Side-chain replacements in an antibody Fv against methionine–tRNA ligase

The target was methionine–tRNA ligase from the Microgenomates group, possibly a single domain of it: MKKDPITFDQFTALDIRVGYIVDCQRVEGSEKLLLSTVDLGADYGTVTILSGIGPWFGPADLKGKKTAFLANLAPRPMMGHISQGMMLLVDAEDDTGKPLIMDLPSDSIPGQILR

The starting Fv, numbered sequentially along each chain, was: VH: QVQLQESGAELVRPGASVKLSCKASGYTFTSGGMNWVKQRPGQGLEWIGNIFPVIDYANYNQKFKDKATLTVDKSSNTAYIQLSSPTSEDSAVYYCTRLYDKIVYWGQGTTLTVSA VL: DIQLTQSPALMSASPGEKVTMTCSASSSLEVVYWYQQKPRSSPKPWIYLTSNLASGVPARFSGSGSGTSYSLTISSMEAEDAATYYCQQIFSEPETFGGGTKLELK

Every structure and effect described here was predicted by computation rather than measured.

The first design carried VL p.Ile90Asn, which improved predicted binding. Both residues at this CDR-L3 position packed against target Met79 and formed a backbone-to-backbone hydrogen bond with it, while VL Leu49 lost its packing on target Gly29. These contacts did not explain the gain. This design became the parent, the best so far and the basis for further replacements.

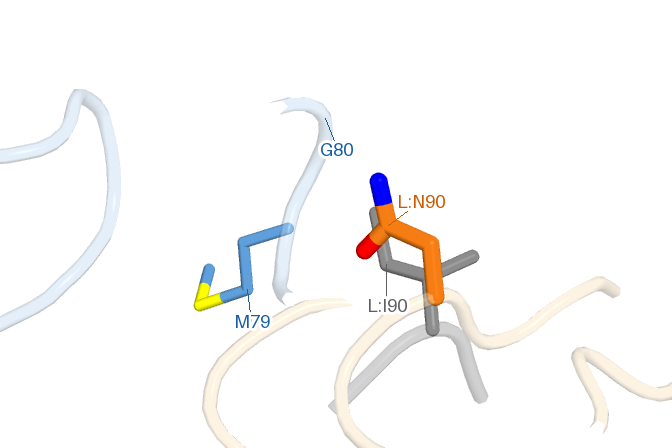
VL p.Ile90Asn beside target Met79 and Gly80, with the old side chain gray, the new one orange and target residues blue. Here and below, any dashes link polar atoms that lie close in one sampled model; the text counts only contacts that most of the models share.

When VL p.Asn90Gly was modeled, the complex was strongly destabilized. Asn90 had rested against target Met79, but the glycine design could not be placed reliably on the target. Glycine removes the side chain and frees the backbone, so it may have cost both the packing and the loop shape behind the hydrogen bond. Asn90 was kept.

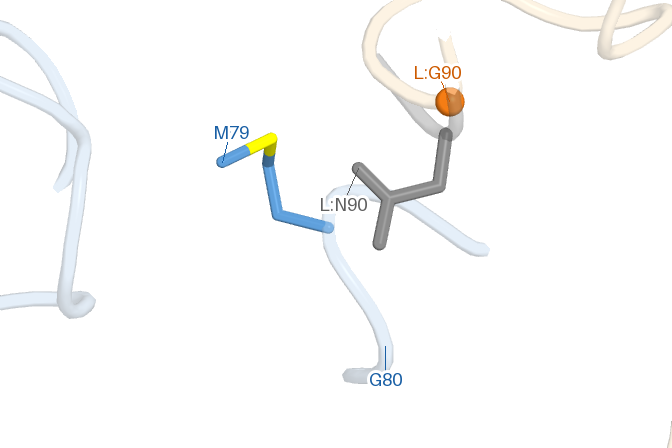
VL p.Asn90Gly near target Met79 and Gly80.

With VL p.Glu93Tyr, predicted affinity worsened sharply. Glu93, also in CDR-L3, had packed on target Pro77, whereas tyrosine left the binding orientation uncertain. Aromatic rings often pair well with proline, but this site probably lacked room for one. The parent was unchanged.

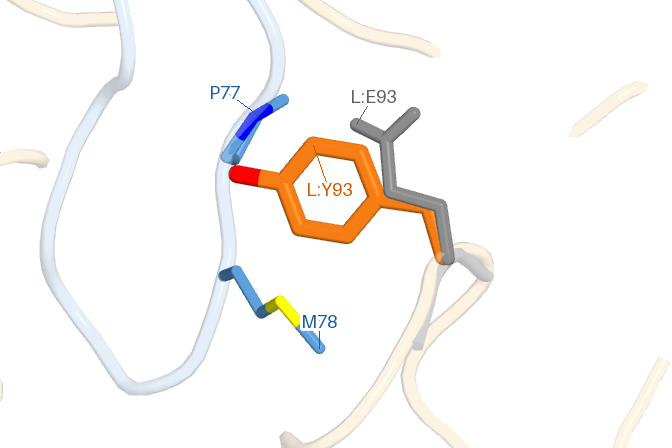
VL p.Glu93Tyr, overlaid on the parent's pose, with target Pro77 and Met78.

Introduced into CDR-H2, VH p.Tyr57Phe gave a predicted affinity that was essentially conserved. Tyrosine had packed on target Pro75, and phenylalanine also reached Pro77 and Ile82. The hydroxyl group thus appeared dispensable, but the wider contact brought no clear benefit, and Tyr57 stayed.

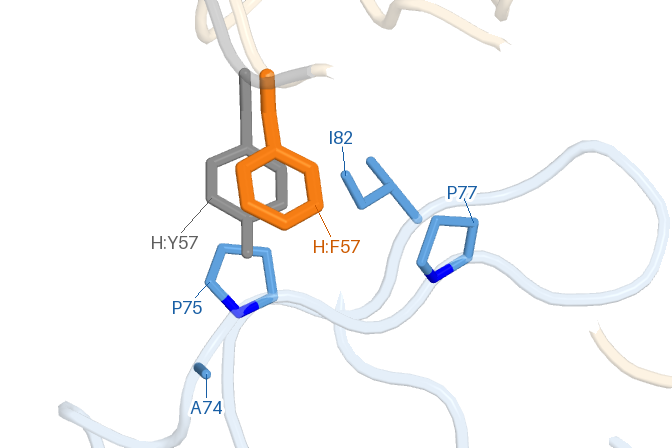
VH p.Tyr57Phe with target Ala74, Pro75, Pro77 and Ile82.

The prediction for VH p.Tyr57Gly was a setback. Without the ring that had covered target Pro75, the position made no lasting contact with the target. Together with the phenylalanine result, this suggested that the ring was the useful part of tyrosine. The replacement was discarded.

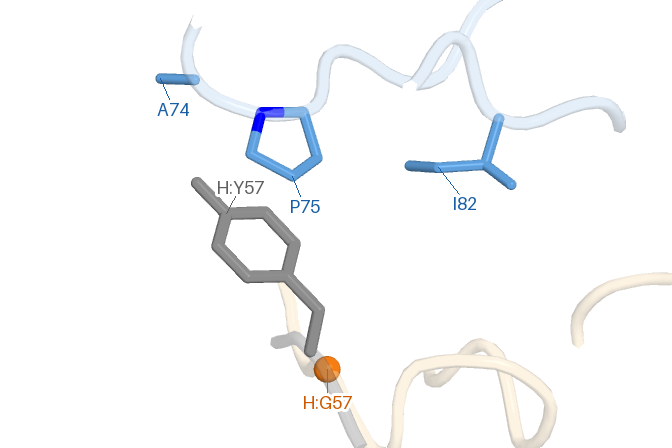
VH p.Tyr57Gly with target Ala74, Pro75 and Ile82.

Next came VH p.Phe52Ile, which made predicted binding much worse. Phe52 of CDR-H2 had lain against Pro77, His81 and Ile82, all in strands of the target. With isoleucine, no dependable complex emerged. Hydrophobicity alone was apparently insufficient, perhaps because a branched chain could not span these residues as a flat ring did. Phe52 remained.

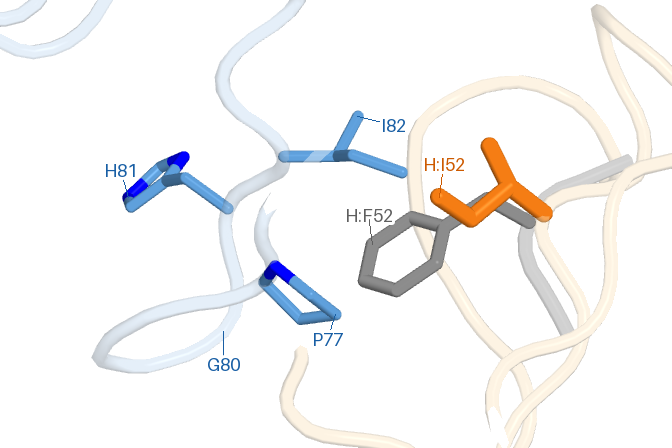
VH p.Phe52Ile, overlaid on the parent's pose, with target Pro77, Gly80, His81 and Ile82.

VL p.Asn90Glu greatly weakened predicted binding. Glutamate preserved the backbone hydrogen bond to target Met79 but no longer packed against that residue. Nearby, VL Val31 shifted from target Gly29 to Met79, and VL Leu49 regained Gly29. A longer, charged side chain probably suited the nonpolar methionine less well than the neutral asparagine or isoleucine, and the backbone bond alone was evidently not enough. The parent kept Asn90.

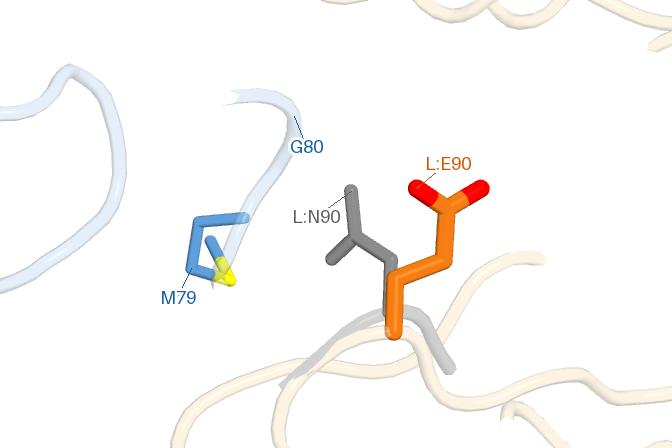
VL p.Asn90Glu near target Met79 and Gly80.

When VL p.Leu49Phe was modeled, the stability of the complex was largely unaffected. Leucine in CDR-L2 had only grazed Glu28 and Gly29 in a target loop, whereas phenylalanine packed on both. A charged side chain and a glycine offer little nonpolar surface, which may explain why closer contact earned nothing. The replacement was not retained.

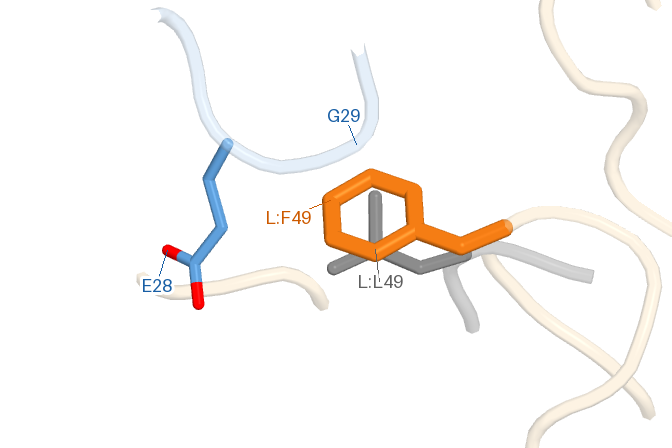
VL p.Leu49Phe with target Glu28 and Gly29.

For VH p.Phe52Ser, computed affinity fell steeply. The ring's packing on target Pro77, His81 and Ile82 gave way to a complex with no well-defined arrangement. Small, polar serine presumably left this surface uncovered, reinforcing the inference from isoleucine that the position needed a broad ring. The parent stood.

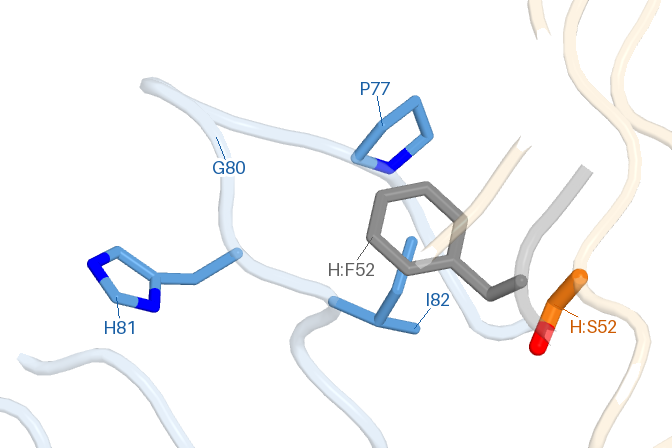
VH p.Phe52Ser with target Pro77, Gly80, His81 and Ile82.

Introduced at the same position, VH p.Phe52Trp gave an improved predicted affinity. Tryptophan kept the packing on target Pro77, His81 and Ile82 and extended it to Gly80. Because glycine has no side chain, a flat ring can approach its backbone closely, and the larger indole probably covered this patch more completely. The design, now carrying VH Trp52 and VL Asn90, became the parent.

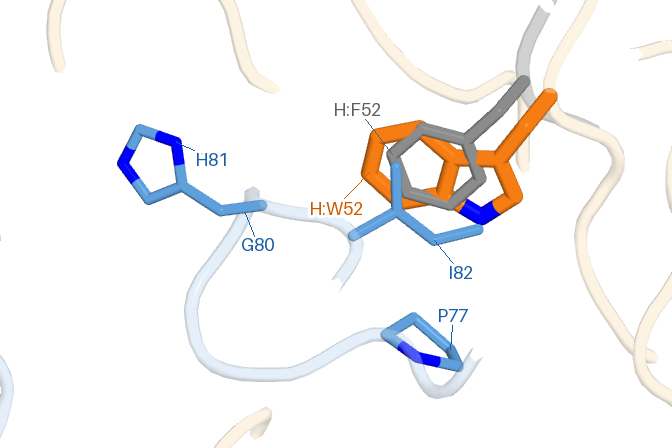
VH p.Phe52Trp with target Pro77, Gly80, His81 and Ile82.

The computed result for VL p.Glu93Ala was an improvement. Alanine packed on target Pro77, as glutamate had, so the contacts gave no direct explanation. A methyl group may have supplied all the packing needed without holding a charge against the proline. A preference for a small residue would also account for the tyrosine result. Ala93 was carried into the new parent.

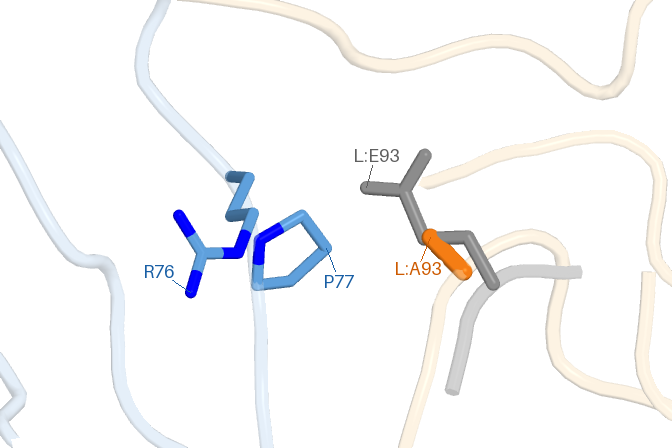
VL p.Glu93Ala with target Arg76 and Pro77.

The following design introduced VH p.Tyr57Trp, which left predicted binding about the same. Like phenylalanine, tryptophan reached beyond target Pro75 to Pro77 and Ile82. VH Ile55 gained packing on Ile82, while VL Ala93 lost it on Pro77. Unlike position 52, this site seemed to gain nothing from a larger ring, and Tyr57 was retained.

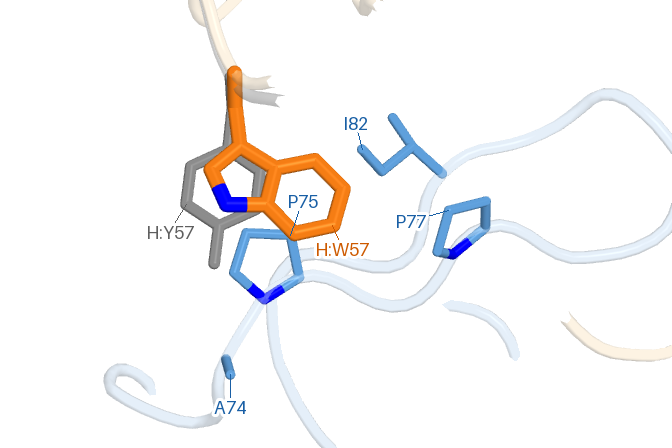
VH p.Tyr57Trp with target Ala74, Pro75, Pro77 and Ile82.

VH p.Tyr57Gly, now tested in the parent containing VH Trp52 and VL Ala93, weakened predicted binding. The position again lost its hold on target Pro75, and new packing of VH Ile55 on target Ile82 did not compensate. The ring therefore appeared to matter in both backgrounds, and the parent was kept.

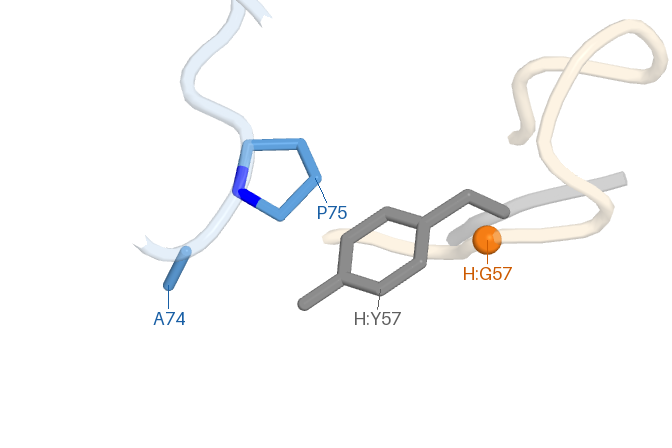
VH p.Tyr57Gly with target Ala74 and Pro75.

When VL p.Phe91Trp was modeled, the complex was about as stable as before. Phenylalanine in CDR-L3 had packed on target Met78 and Met79, and tryptophan additionally reached Lys32 and Leu33. VL Leu49 gained contact with target Gly29, while VL Glu30 lost contact with Met79. Methionine packs well against aromatic rings, and either ring seemed adequate here. Phe91 stayed.

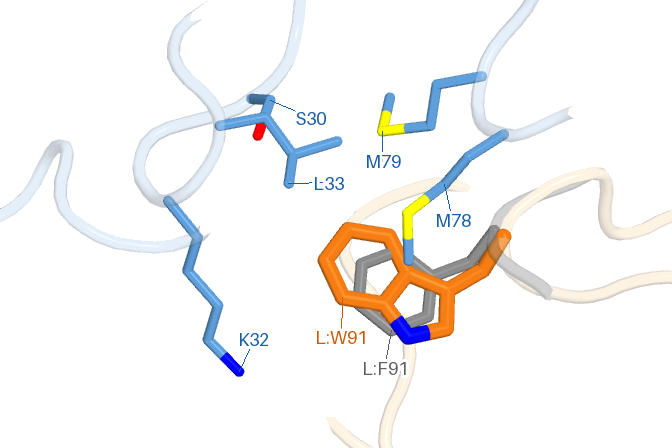
VL p.Phe91Trp with target Ser30, Lys32, Leu33, Met78 and Met79.

With VH p.Tyr57Thr, predicted affinity worsened. Threonine only brushed target Pro75, where tyrosine had packed, and VL Ala93 lost its contact with target Pro77. A short side chain with a hydroxyl group apparently could not substitute for a ring, in keeping with the other replacements at this position. The design was set aside.

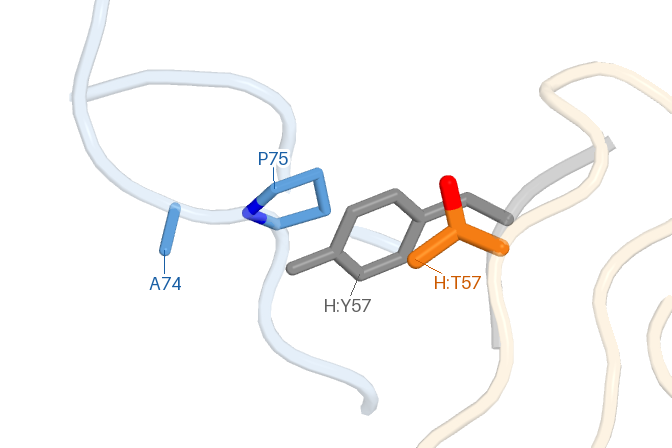
VH p.Tyr57Thr with target Ala74 and Pro75.

Introduced into CDR-L1, VL p.Ser28Arg gave a computed affinity close to the parent's. Serine had been in marginal contact with target Lys32, and arginine formed no persistent contact. The position probably lay at the rim of the interface, where a long positive side chain could turn toward solvent and away from the lysine. It was not adopted.

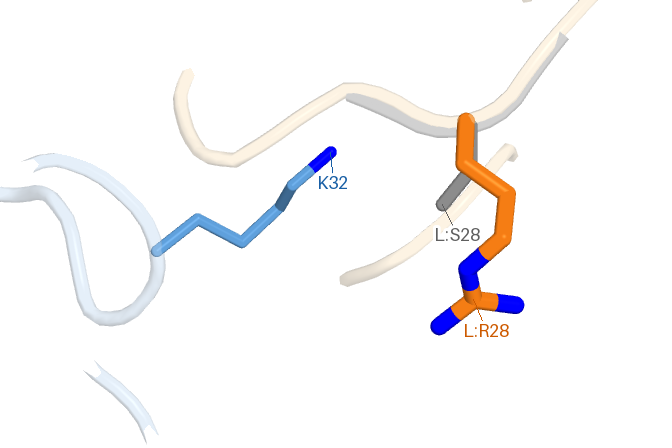
VL p.Ser28Arg near target Lys32.

The best design overall combined VH p.Phe52Trp with VL p.Ile90Asn/p.Glu93Ala. It was predicted to bind far better than the starting Fv, and its interface was modeled with confidence. Its sequence was: VH: QVQLQESGAELVRPGASVKLSCKASGYTFTSGGMNWVKQRPGQGLEWIGNIWPVIDYANYNQKFKDKATLTVDKSSNTAYIQLSSPTSEDSAVYYCTRLYDKIVYWGQGTTLTVSA VL: DIQLTQSPALMSASPGEKVTMTCSASSSLEVVYWYQQKPRSSPKPWIYLTSNLASGVPARFSGSGSGTSYSLTISSMEAEDAATYYCQQNFSAPETFGGGTKLELK

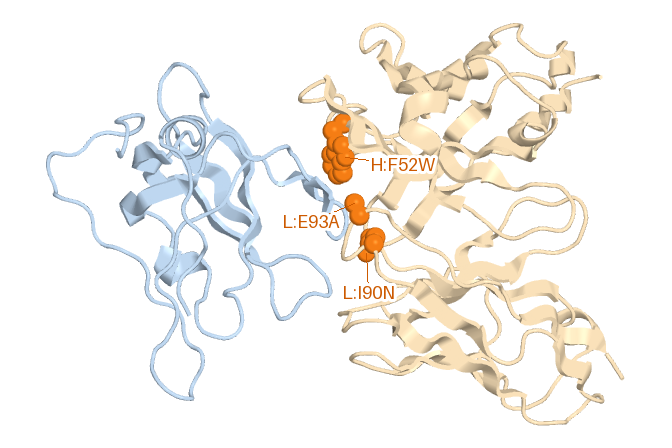
The whole final complex, with the target pale blue, the binder pale orange and the side chains that differ from the start shown as orange spheres.

For this target, the predictions favored a binder that covered the largely nonpolar stretch from Pro75 to Ile82 with well-placed rings. VH position 52 needed an aromatic side chain over target Pro77, Gly80, His81 and Ile82, preferably tryptophan. VH position 57 needed a ring on target Pro75, with tyrosine, phenylalanine and tryptophan serving about equally, and VL position 91 accepted phenylalanine or tryptophan against target Met78 and Met79. VL position 90 did best with neutral asparagine, which packed on Met79 and kept the backbone hydrogen bond, and VL position 93 did best with a small alanine beside Pro77.

On the target's other contact loop, VH Lys102 formed a salt bridge with Glu28, and VL Glu30 hydrogen-bonded to Ser30 and the backbone of Glu31 and Lys32. Neither binder residue was replaced, so their importance remained untested.

The predictions argued against isoleucine or serine at VH 52, glycine or threonine at VH 57, glycine or glutamate at VL 90, and bulky tyrosine at VL 93. Larger side chains at VH 57 and at VL 28, 49 and 91 brought no clear advantage, even where they touched more of the target.